# Interface substitutions in a minibinder against 6-carboxytetrahydropterin synthase

The starting design is a helical, 93-residue minibinder modeled against 6-carboxytetrahydropterin synthase from Thermoprotei. All structures and binding effects described here are computed, not measured.

Target: MVGTIYRVCVSDVFSAAHSIRSHGGVGRYLHGHDFRVRVCASRAGLGSGNIAVDMKLLEELLKEVTGGLDHRYLNEVLGVEDLSTEYLATHILSELSARLPEVSLVEVCTTEGRYCVEVER

Starting design: GLEGLSLEELAERTAEVFGKNPEEYRKIYEAVFRKLYEERDEEAKRKFLEELERIAKRESSEAYRRFKRMIEKSEGNKEVVIVLMMHYFMKIM

Modelled complex:
């Protein structure tokens, strides 16, 4: 039982504008996406109530992070000229893991889930 | 093509094409990216927003609520509202 790892995941969607100034195509200009975000926290074993990670707490933390990004110009919010999906996923992982160290995986998808990036620690 | 159109002309084309031709709408949406980057006239951007507002009101109460919320959440950044609202319209077509 000590060897069992539980991964508990929640998701959210937000809309935001971004650009990747170094991009060779239209993505170098400001444009919009719906960003699907899935975050996972991992823990060895179960705790009280046979729960590994409190799903509502994880969801609340995710909504706080995405709420600060929603309907914003992400390049300005995050202070970078090349706001890639990889950079966004890394940012979300850093914000959440600072609040809940068990957070170990973030996936960000665009284009209705067709293009996805996962960042894991 | 679309590269020669002003931001005002692109707004008119948006209203004309929305709900009818998704492929043409996408081309207009992409042309708007470059035109917004080049646009120095805040009034042209304001007029574009007025056209998007008219489309949203005609489309549904939900579309109009989304337009107003985008204005609020973007803190009045016209470019952000234009691209997000056009993206939303593309989704619901």
């Amino acid at each position: 039982m000590v060897g069992t790892i539980y991964r508990v995941c929640v998701s959210d969607v937000f809309s935001a504008a971004h650009s990747i100034r170094s991009h060779g195509g239209v993505g170098r200009y400001l444009h919009g996406h719906d960003f699907r975000v899935r975050v996972c926290a991992s823990r060895a074993g179960l705790g009280s109530g046979n729960i590994a990670v409190d799903m509502k707490l994880l969801e609340e933390l995710l909504k706080e992070v995405t709420g600060g990004l929603d309907h914003r110009y992400l390049n300005e919010v995050l202070g970078v000229e090349d706001l890639s999906t990889e950079y966004l996923a890394t940012h979300i992982l850093s914000e959440l893991s600072a609040r809940l160290p068990e957070v170990s995986l973030v996936e960000v998808c665009t284009t209705e889930g067709r293009y996805c990036v996962e960042v894991e620690r | 093509g679309l590269e020669g159109l002003s931001l005002e002309e692109l707004a008119e084309r948006t209203a004309e094409v929305f709900g009818k031709n998704p492929e043409e709408y996408r081309k207009i949406y992409e042309a708007v990216f470059r035109k917004l980057y080049e646009e120095r006239d805040e009034e042209a951007k304001r007029k574009f927003l007025e056209e998007l507002e008219r489309i949203a009101k005609r489309e549904s109460s939900e579309a109009y609520r989304r337009f107003k919320r985008m204005i609020e959440k973007s803190e009045g950044n016209k470019e952000v509202v234009i691209v997000l609202m056009m993206h939303y319209f593309m989704k619901i077509m």

From helix 2, binder F33, R34 and Y37 gather around target Y29, with Y37 also hydrogen-bonding to target R21. On helix 4, M70 and K73 meet target H71. Helix 5 lays V80, V83, L84 and H87 across target S15–A17, L30, H31, H33, H71 and Y73. Binder K73, E75 and K91 form salt bridges with target D70, R72 and D34, respectively.

## Y29→L and E79→A

For Y29→L with E79→A, the predicted outcome is a loss of affinity. In helix 2, leucine gives up the tyrosine's light contact with target G32. In helix 5, alanine grazes target L30 as glutamate did. Binder F33 trades target V26 for L30, and binder H87 gains a backbone hydrogen bond to target G32. These mixed changes do not clearly explain the loss, and neither substitution is kept.

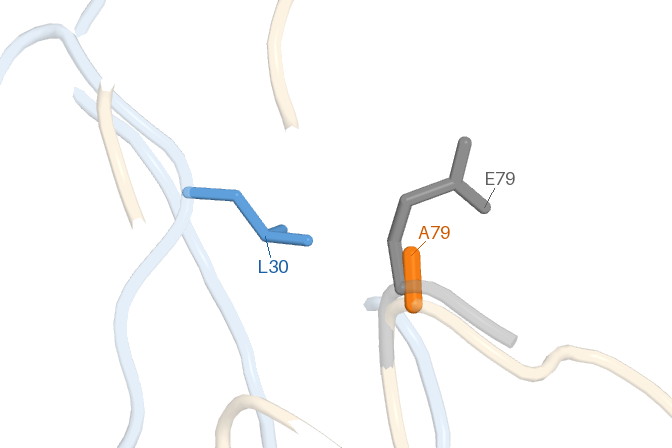
E79→A beside target L30, with the old side chain gray, the new one orange and target residues blue. Here and below, any dashes link polar atoms that lie close in one sampled model; the discussion ignores those that don't recur across predictions.

## Y29→L and E75→Q

Versus the running best, the Y29→L, E75→Q candidate is probably an equally good binder. Leucine again makes no lasting contact, and neutralizing loop residue 75 reduces its salt bridge with target R72 to a glancing touch. That bridge appears dispensable here. Since Y29→L is tolerated in this pairing, E79→A may have contributed to the previous loss. The starting design remains the running best.

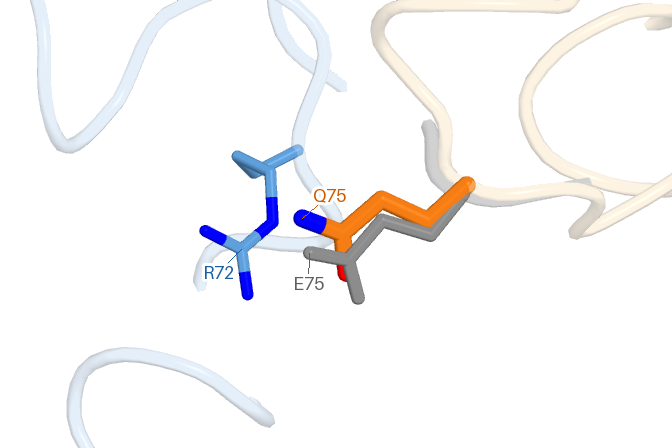
E75→Q beside target R72.

## R34→Y and M70→L

Modeled together, R34→Y and M70→L appear to leave binding unaffected. Tyrosine rests against target Y29 as arginine did, plausibly because both offer a flat surface to the ring. Leucine takes over methionine's contact with target H71. Helix 4 gains hydrogen bonds to the target backbone while some packing elsewhere lapses, and the pair is not retained.

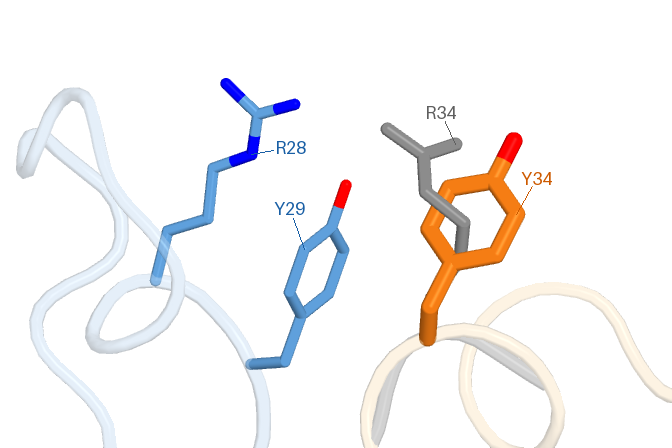
R34→Y with target R28 and Y29.

## F33→L and H87→N

With F33→L and H87→N in place, predicted binding is stronger than for the running best. The binder's phenylalanine spanned target V26, Y29 and H31, whereas leucine touches only H31. In helix 5, asparagine sits against target G32 instead of target H33, and binder S74 gains a hydrogen bond to the backbone of target H71. Smaller side chains may let the helices settle more comfortably, although their separate effects are unknown. Both are carried forward.

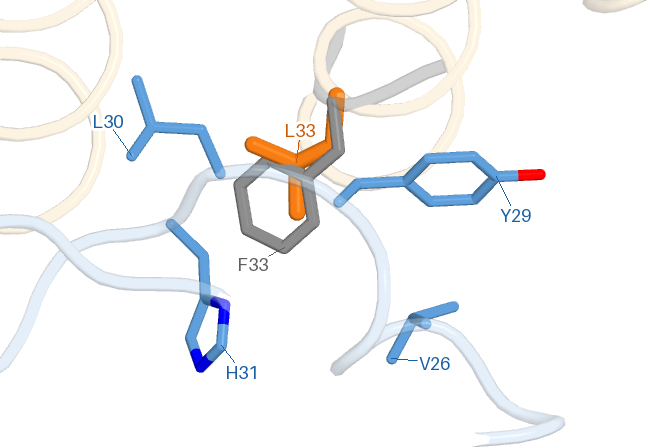
F33→L with target V26, Y29, L30 and H31.

## R34→I and Y37→I

Carrying R34→I and Y37→I, the binder is probably much weaker than the running best. Both original side chains lay against target Y29, and neither isoleucine keeps a stable target contact. Binder L33 also loses target H31, and binder Y29 loses a hydrogen bond it makes to the backbone of target G32 in the running best. Helix 2 appears to lose its hold, perhaps because these branched side chains fit the ring poorly. The pair is discarded.

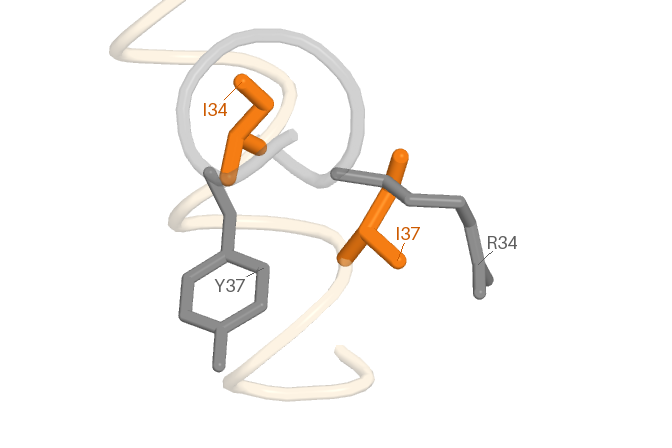
Y37→I and R34→I, with the old binder laid onto the new pose and no target residue close enough to be drawn.

## M70→I and E79→D

In the model, M70→I with E79→D seems to help binding. Isoleucine keeps the contact with target H71, and aspartate still only brushes target L30. Nearby, binder R69 comes against target H71, while binder K73 exchanges its salt bridge with target D70 for a hydrogen bond to the backbone of target G67. A reseating of helix 4 may contribute, but the contacts do not settle the cause. This becomes the running best.

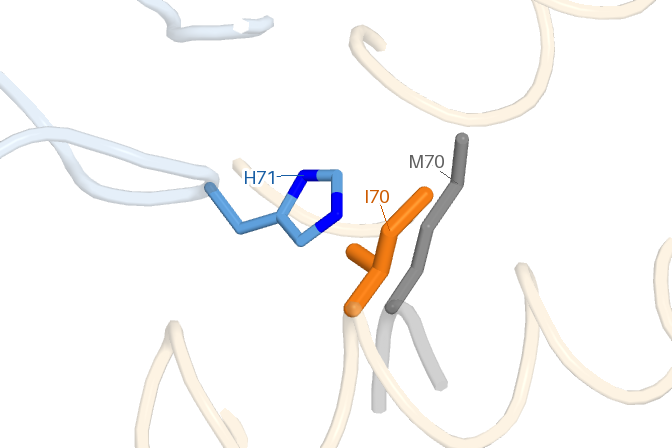
M70→I beside target H71.

## Y37→R and R66→W

For Y37→R with R66→W, the predicted outcome is a large loss of affinity. Arginine at 37 stays against target Y29 but loses the tyrosine's hydrogen bond and packing with target R21. In helix 4, tryptophan presses on target H71, which the old arginine only skimmed, and the binder's pose shifts. Positive charge near target R21 and added bulk at H71 are both plausible causes. Neither substitution is kept.

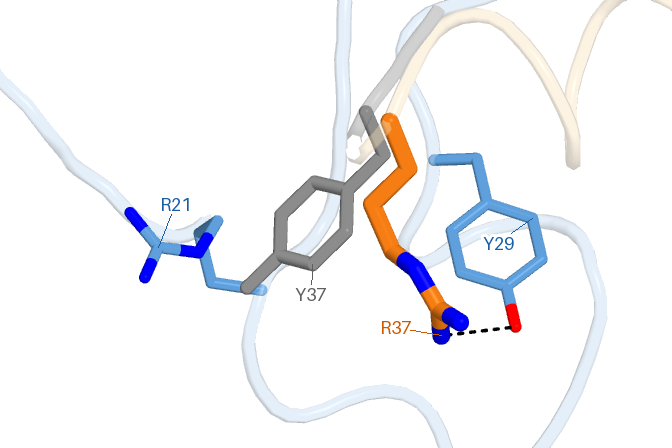
Y37→R with target R21 and Y29.

## I70→V and L84→F

Versus the running best, the I70→V, L84→F candidate is probably a far weaker binder. Both positions still contact target H71, but phenylalanine meets target S15 in place of A16 and A17, which leucine covered. The rigid ring may fit that strand poorly, and the smaller valine may support H71 less well. The running best stands.

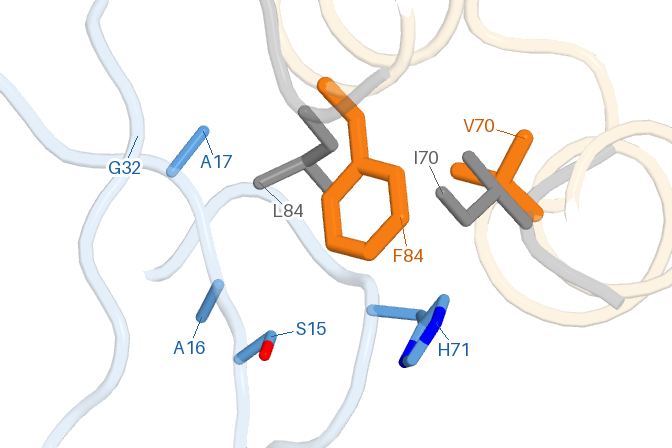
L84→F and I70→V with target S15, A16, A17, G32 and H71.

## Y37→D and K73→R

Modeled together, Y37→D and K73→R appear to enhance binding. Aspartate replaces the hydrogen bond to target R21 with a salt bridge and still touches target Y29. Arginine keeps lysine's contacts with target G67 and H71, and adds hydrogen bonds to the backbone of target D70 and, through its own backbone, to target R72. Its guanidinium group can donate to several carbonyls, which may outweigh the nearby positive charge of R72. Both substitutions are carried forward.

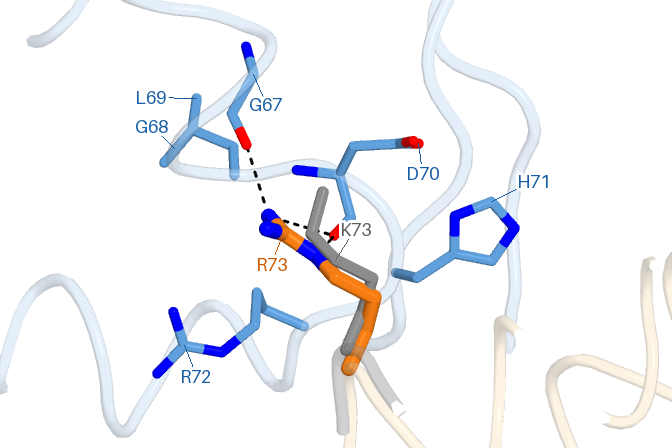
K73→R with target residues G67 through R72.

## D37→A and E62→R

With D37→A and E62→R in place, predicted binding is weaker than for the running best. Alanine still touches target Y29 but cannot pair with target R21. Position 62, in helix 4, has no lasting target contact in either form. The missing salt bridge is therefore the likelier cause, although the charge reversal could act indirectly. The candidate is set aside.

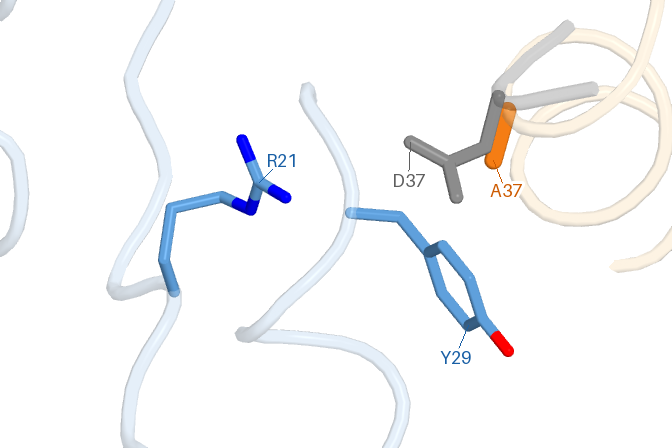
D37→A with target R21 and Y29.

## L33→M and D37→E

Carrying L33→M and D37→E, the binder is probably no different in affinity from the running best. Glutamate preserves the salt bridge to target R21, suggesting that either acid serves. Methionine reaches target V26 and Y29 as well as H31, yet this wider contact brings no evident net benefit. L33 and D37 stay.

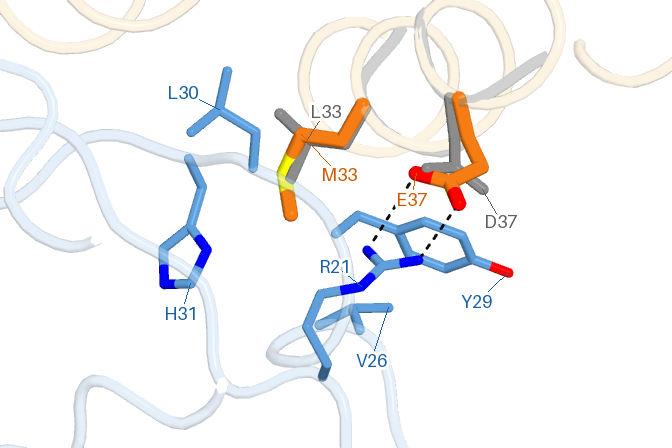
L33→M and D37→E with target R21, V26, Y29, L30 and H31.

## R34→L and D37→N

In the model, R34→L with D37→N seems to hurt binding severely. Both positions still lie against target Y29, but asparagine, similar in shape to aspartate and uncharged, loses the salt bridge to target R21. The drop exceeds that of the candidate with alanine at 37, so leucine may also be a poor replacement for R34. Neither is retained.

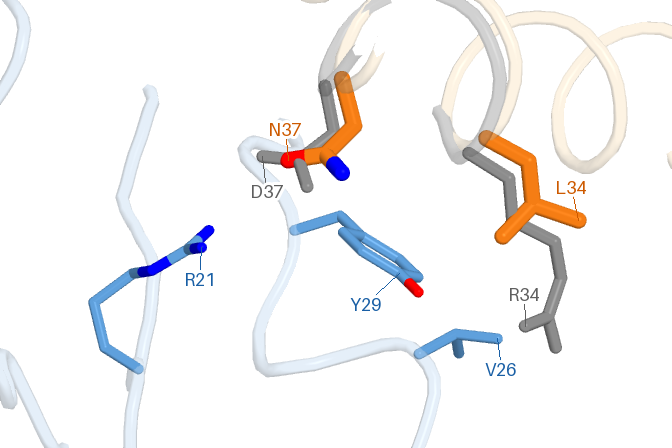
D37→N and R34→L with target R21, V26 and Y29.

## L33→H and R73→K

For L33→H with R73→K, the predicted outcome is a loss of affinity. Histidine keeps the contact with target H31, though with a more polar surface. Lysine retains target G67 and H71 but gives up the hydrogen bonds to target D70 and R72, and binder R69 loses a salt bridge to target D70. The thinner network may account for the decline, and the running best is unchanged.

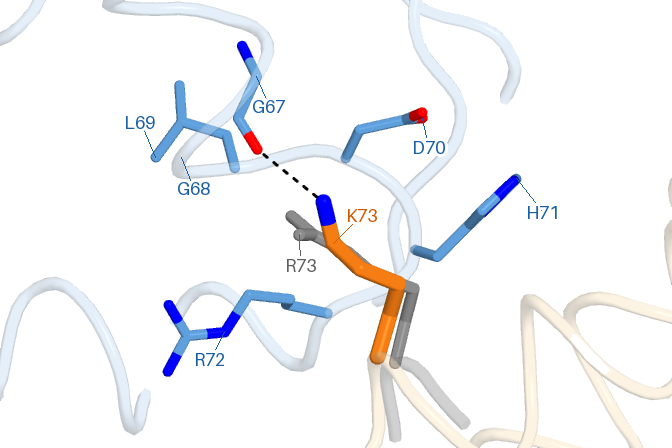
R73→K with target residues G67 through R72.

## D37→R and K91→R

Versus the running best, the D37→R, K91→R candidate is probably the weaker binder. Position 37 still touches target Y29 but now places positive charge near target R21 and R28, replacing attraction with likely repulsion. In helix 5, arginine keeps the salt bridge to target D34 without lysine's close packing. The charge reversal seems the larger disturbance, and the pair is dropped.

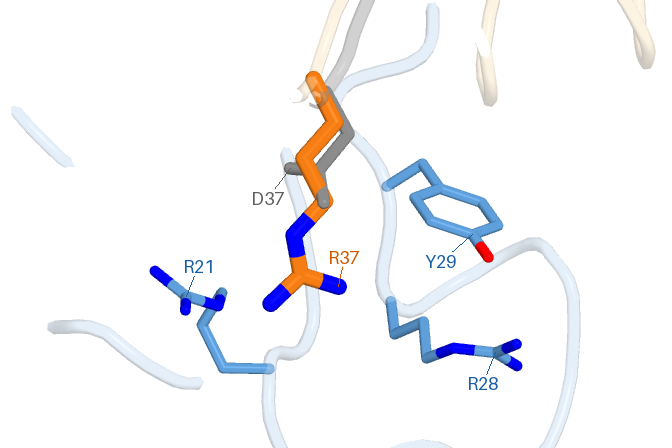
D37→R with target R21, R28 and Y29.

## E30→Q and R73→H

Modeled together, E30→Q and R73→H appear to impair binding. In helix 2, glutamine loses only a faint contact with target V26. Histidine holds target H71 and the backbone of target D70, but no longer engages target G67 or R72. It probably cannot span this stretch as arginine does. Neither substitution is kept.

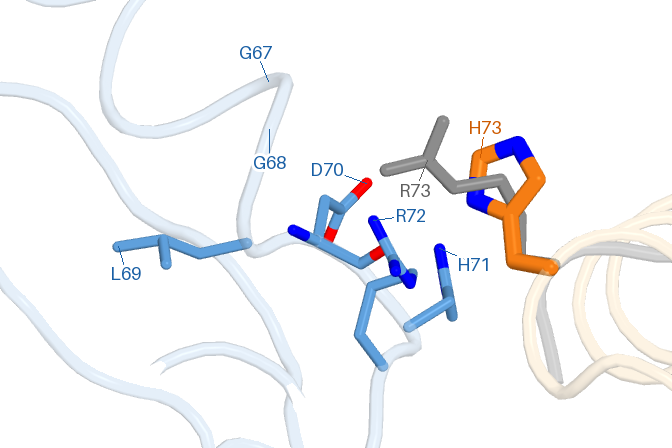
R73→H with target residues G67 through R72.

## Y29→F and V83→I

With Y29→F and V83→I in place, predicted binding is much weaker than for the running best. Removing the hydroxyl from binder Y29 eliminates its hydrogen bond to target G32, and binder N87 also loses contact with that glycine. Isoleucine keeps valine's contacts with target L30 and H31, but its extra bulk may displace helix 5. The earlier tolerance of Y29→L does not clear Y29→F, since the tyrosine then only grazed G32. The pair is discarded.

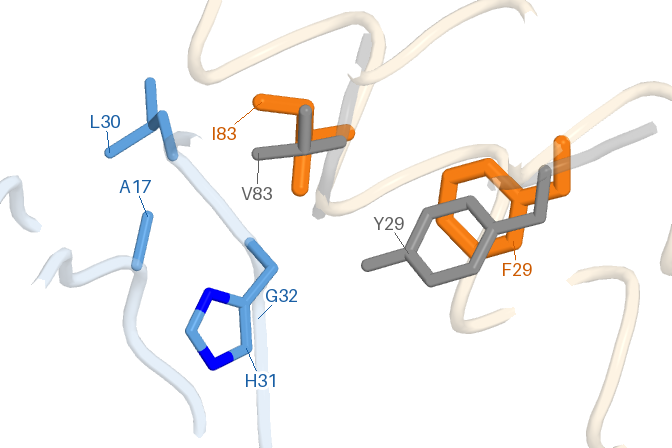
V83→I and Y29→F with target A17, L30, H31 and G32.

## Final design and target preferences

The best design overall combines F33→L, Y37→D, M70→I, K73→R, E79→D and H87→N. It is predicted to bind far better than the starting design, with a confidently modeled interface.

Final design: GLEGLSLEELAERTAEVFGKNPEEYRKIYEAVLRKLDEERDEEAKRKFLEELERIAKRESSEAYRRFKRIIERSEGNKDVVIVLMMNYFMKIM

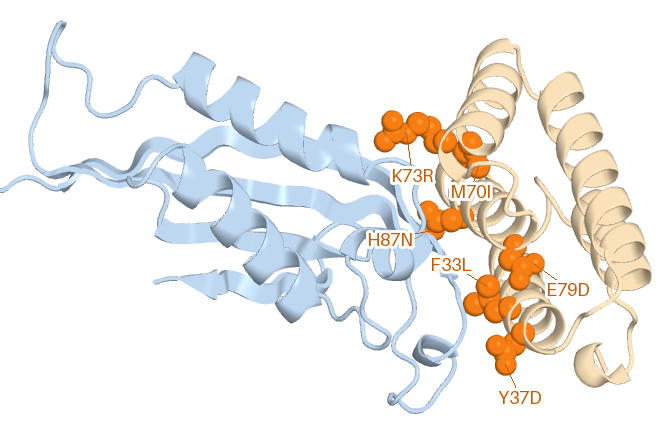
The final complex, with the target pale blue, the binder pale orange and side chains that differ from the start as orange spheres.

Because substitutions come in pairs, preferences at single positions remain inferences. On helix 2, the predictions favor aspartate or glutamate at 37 opposite target R21, a flat-ended arginine or tyrosine at 34 against target Y29, and leucine or methionine at 33 against target H31. Binder Y29 is best left with its hydroxyl for the backbone of target G32.

On helix 4, they favor arginine at 73 to hydrogen-bond along the target backbone, and isoleucine at 70 against target H71, with binder R66 also touching H71 and binder R69 paired with target D70. On helix 5, they favor compact nonpolar V80, V83 and L84 against target Y73, L30–H31 and A16–A17, respectively, with N87 beside target G32 and K91 paired with target D34.

The modeled results argue against removing or reversing the charge at 37, aliphatic residues at 34, lysine or histidine at 73, shrinking 70 to valine, and added bulk at 66, 83 or 84.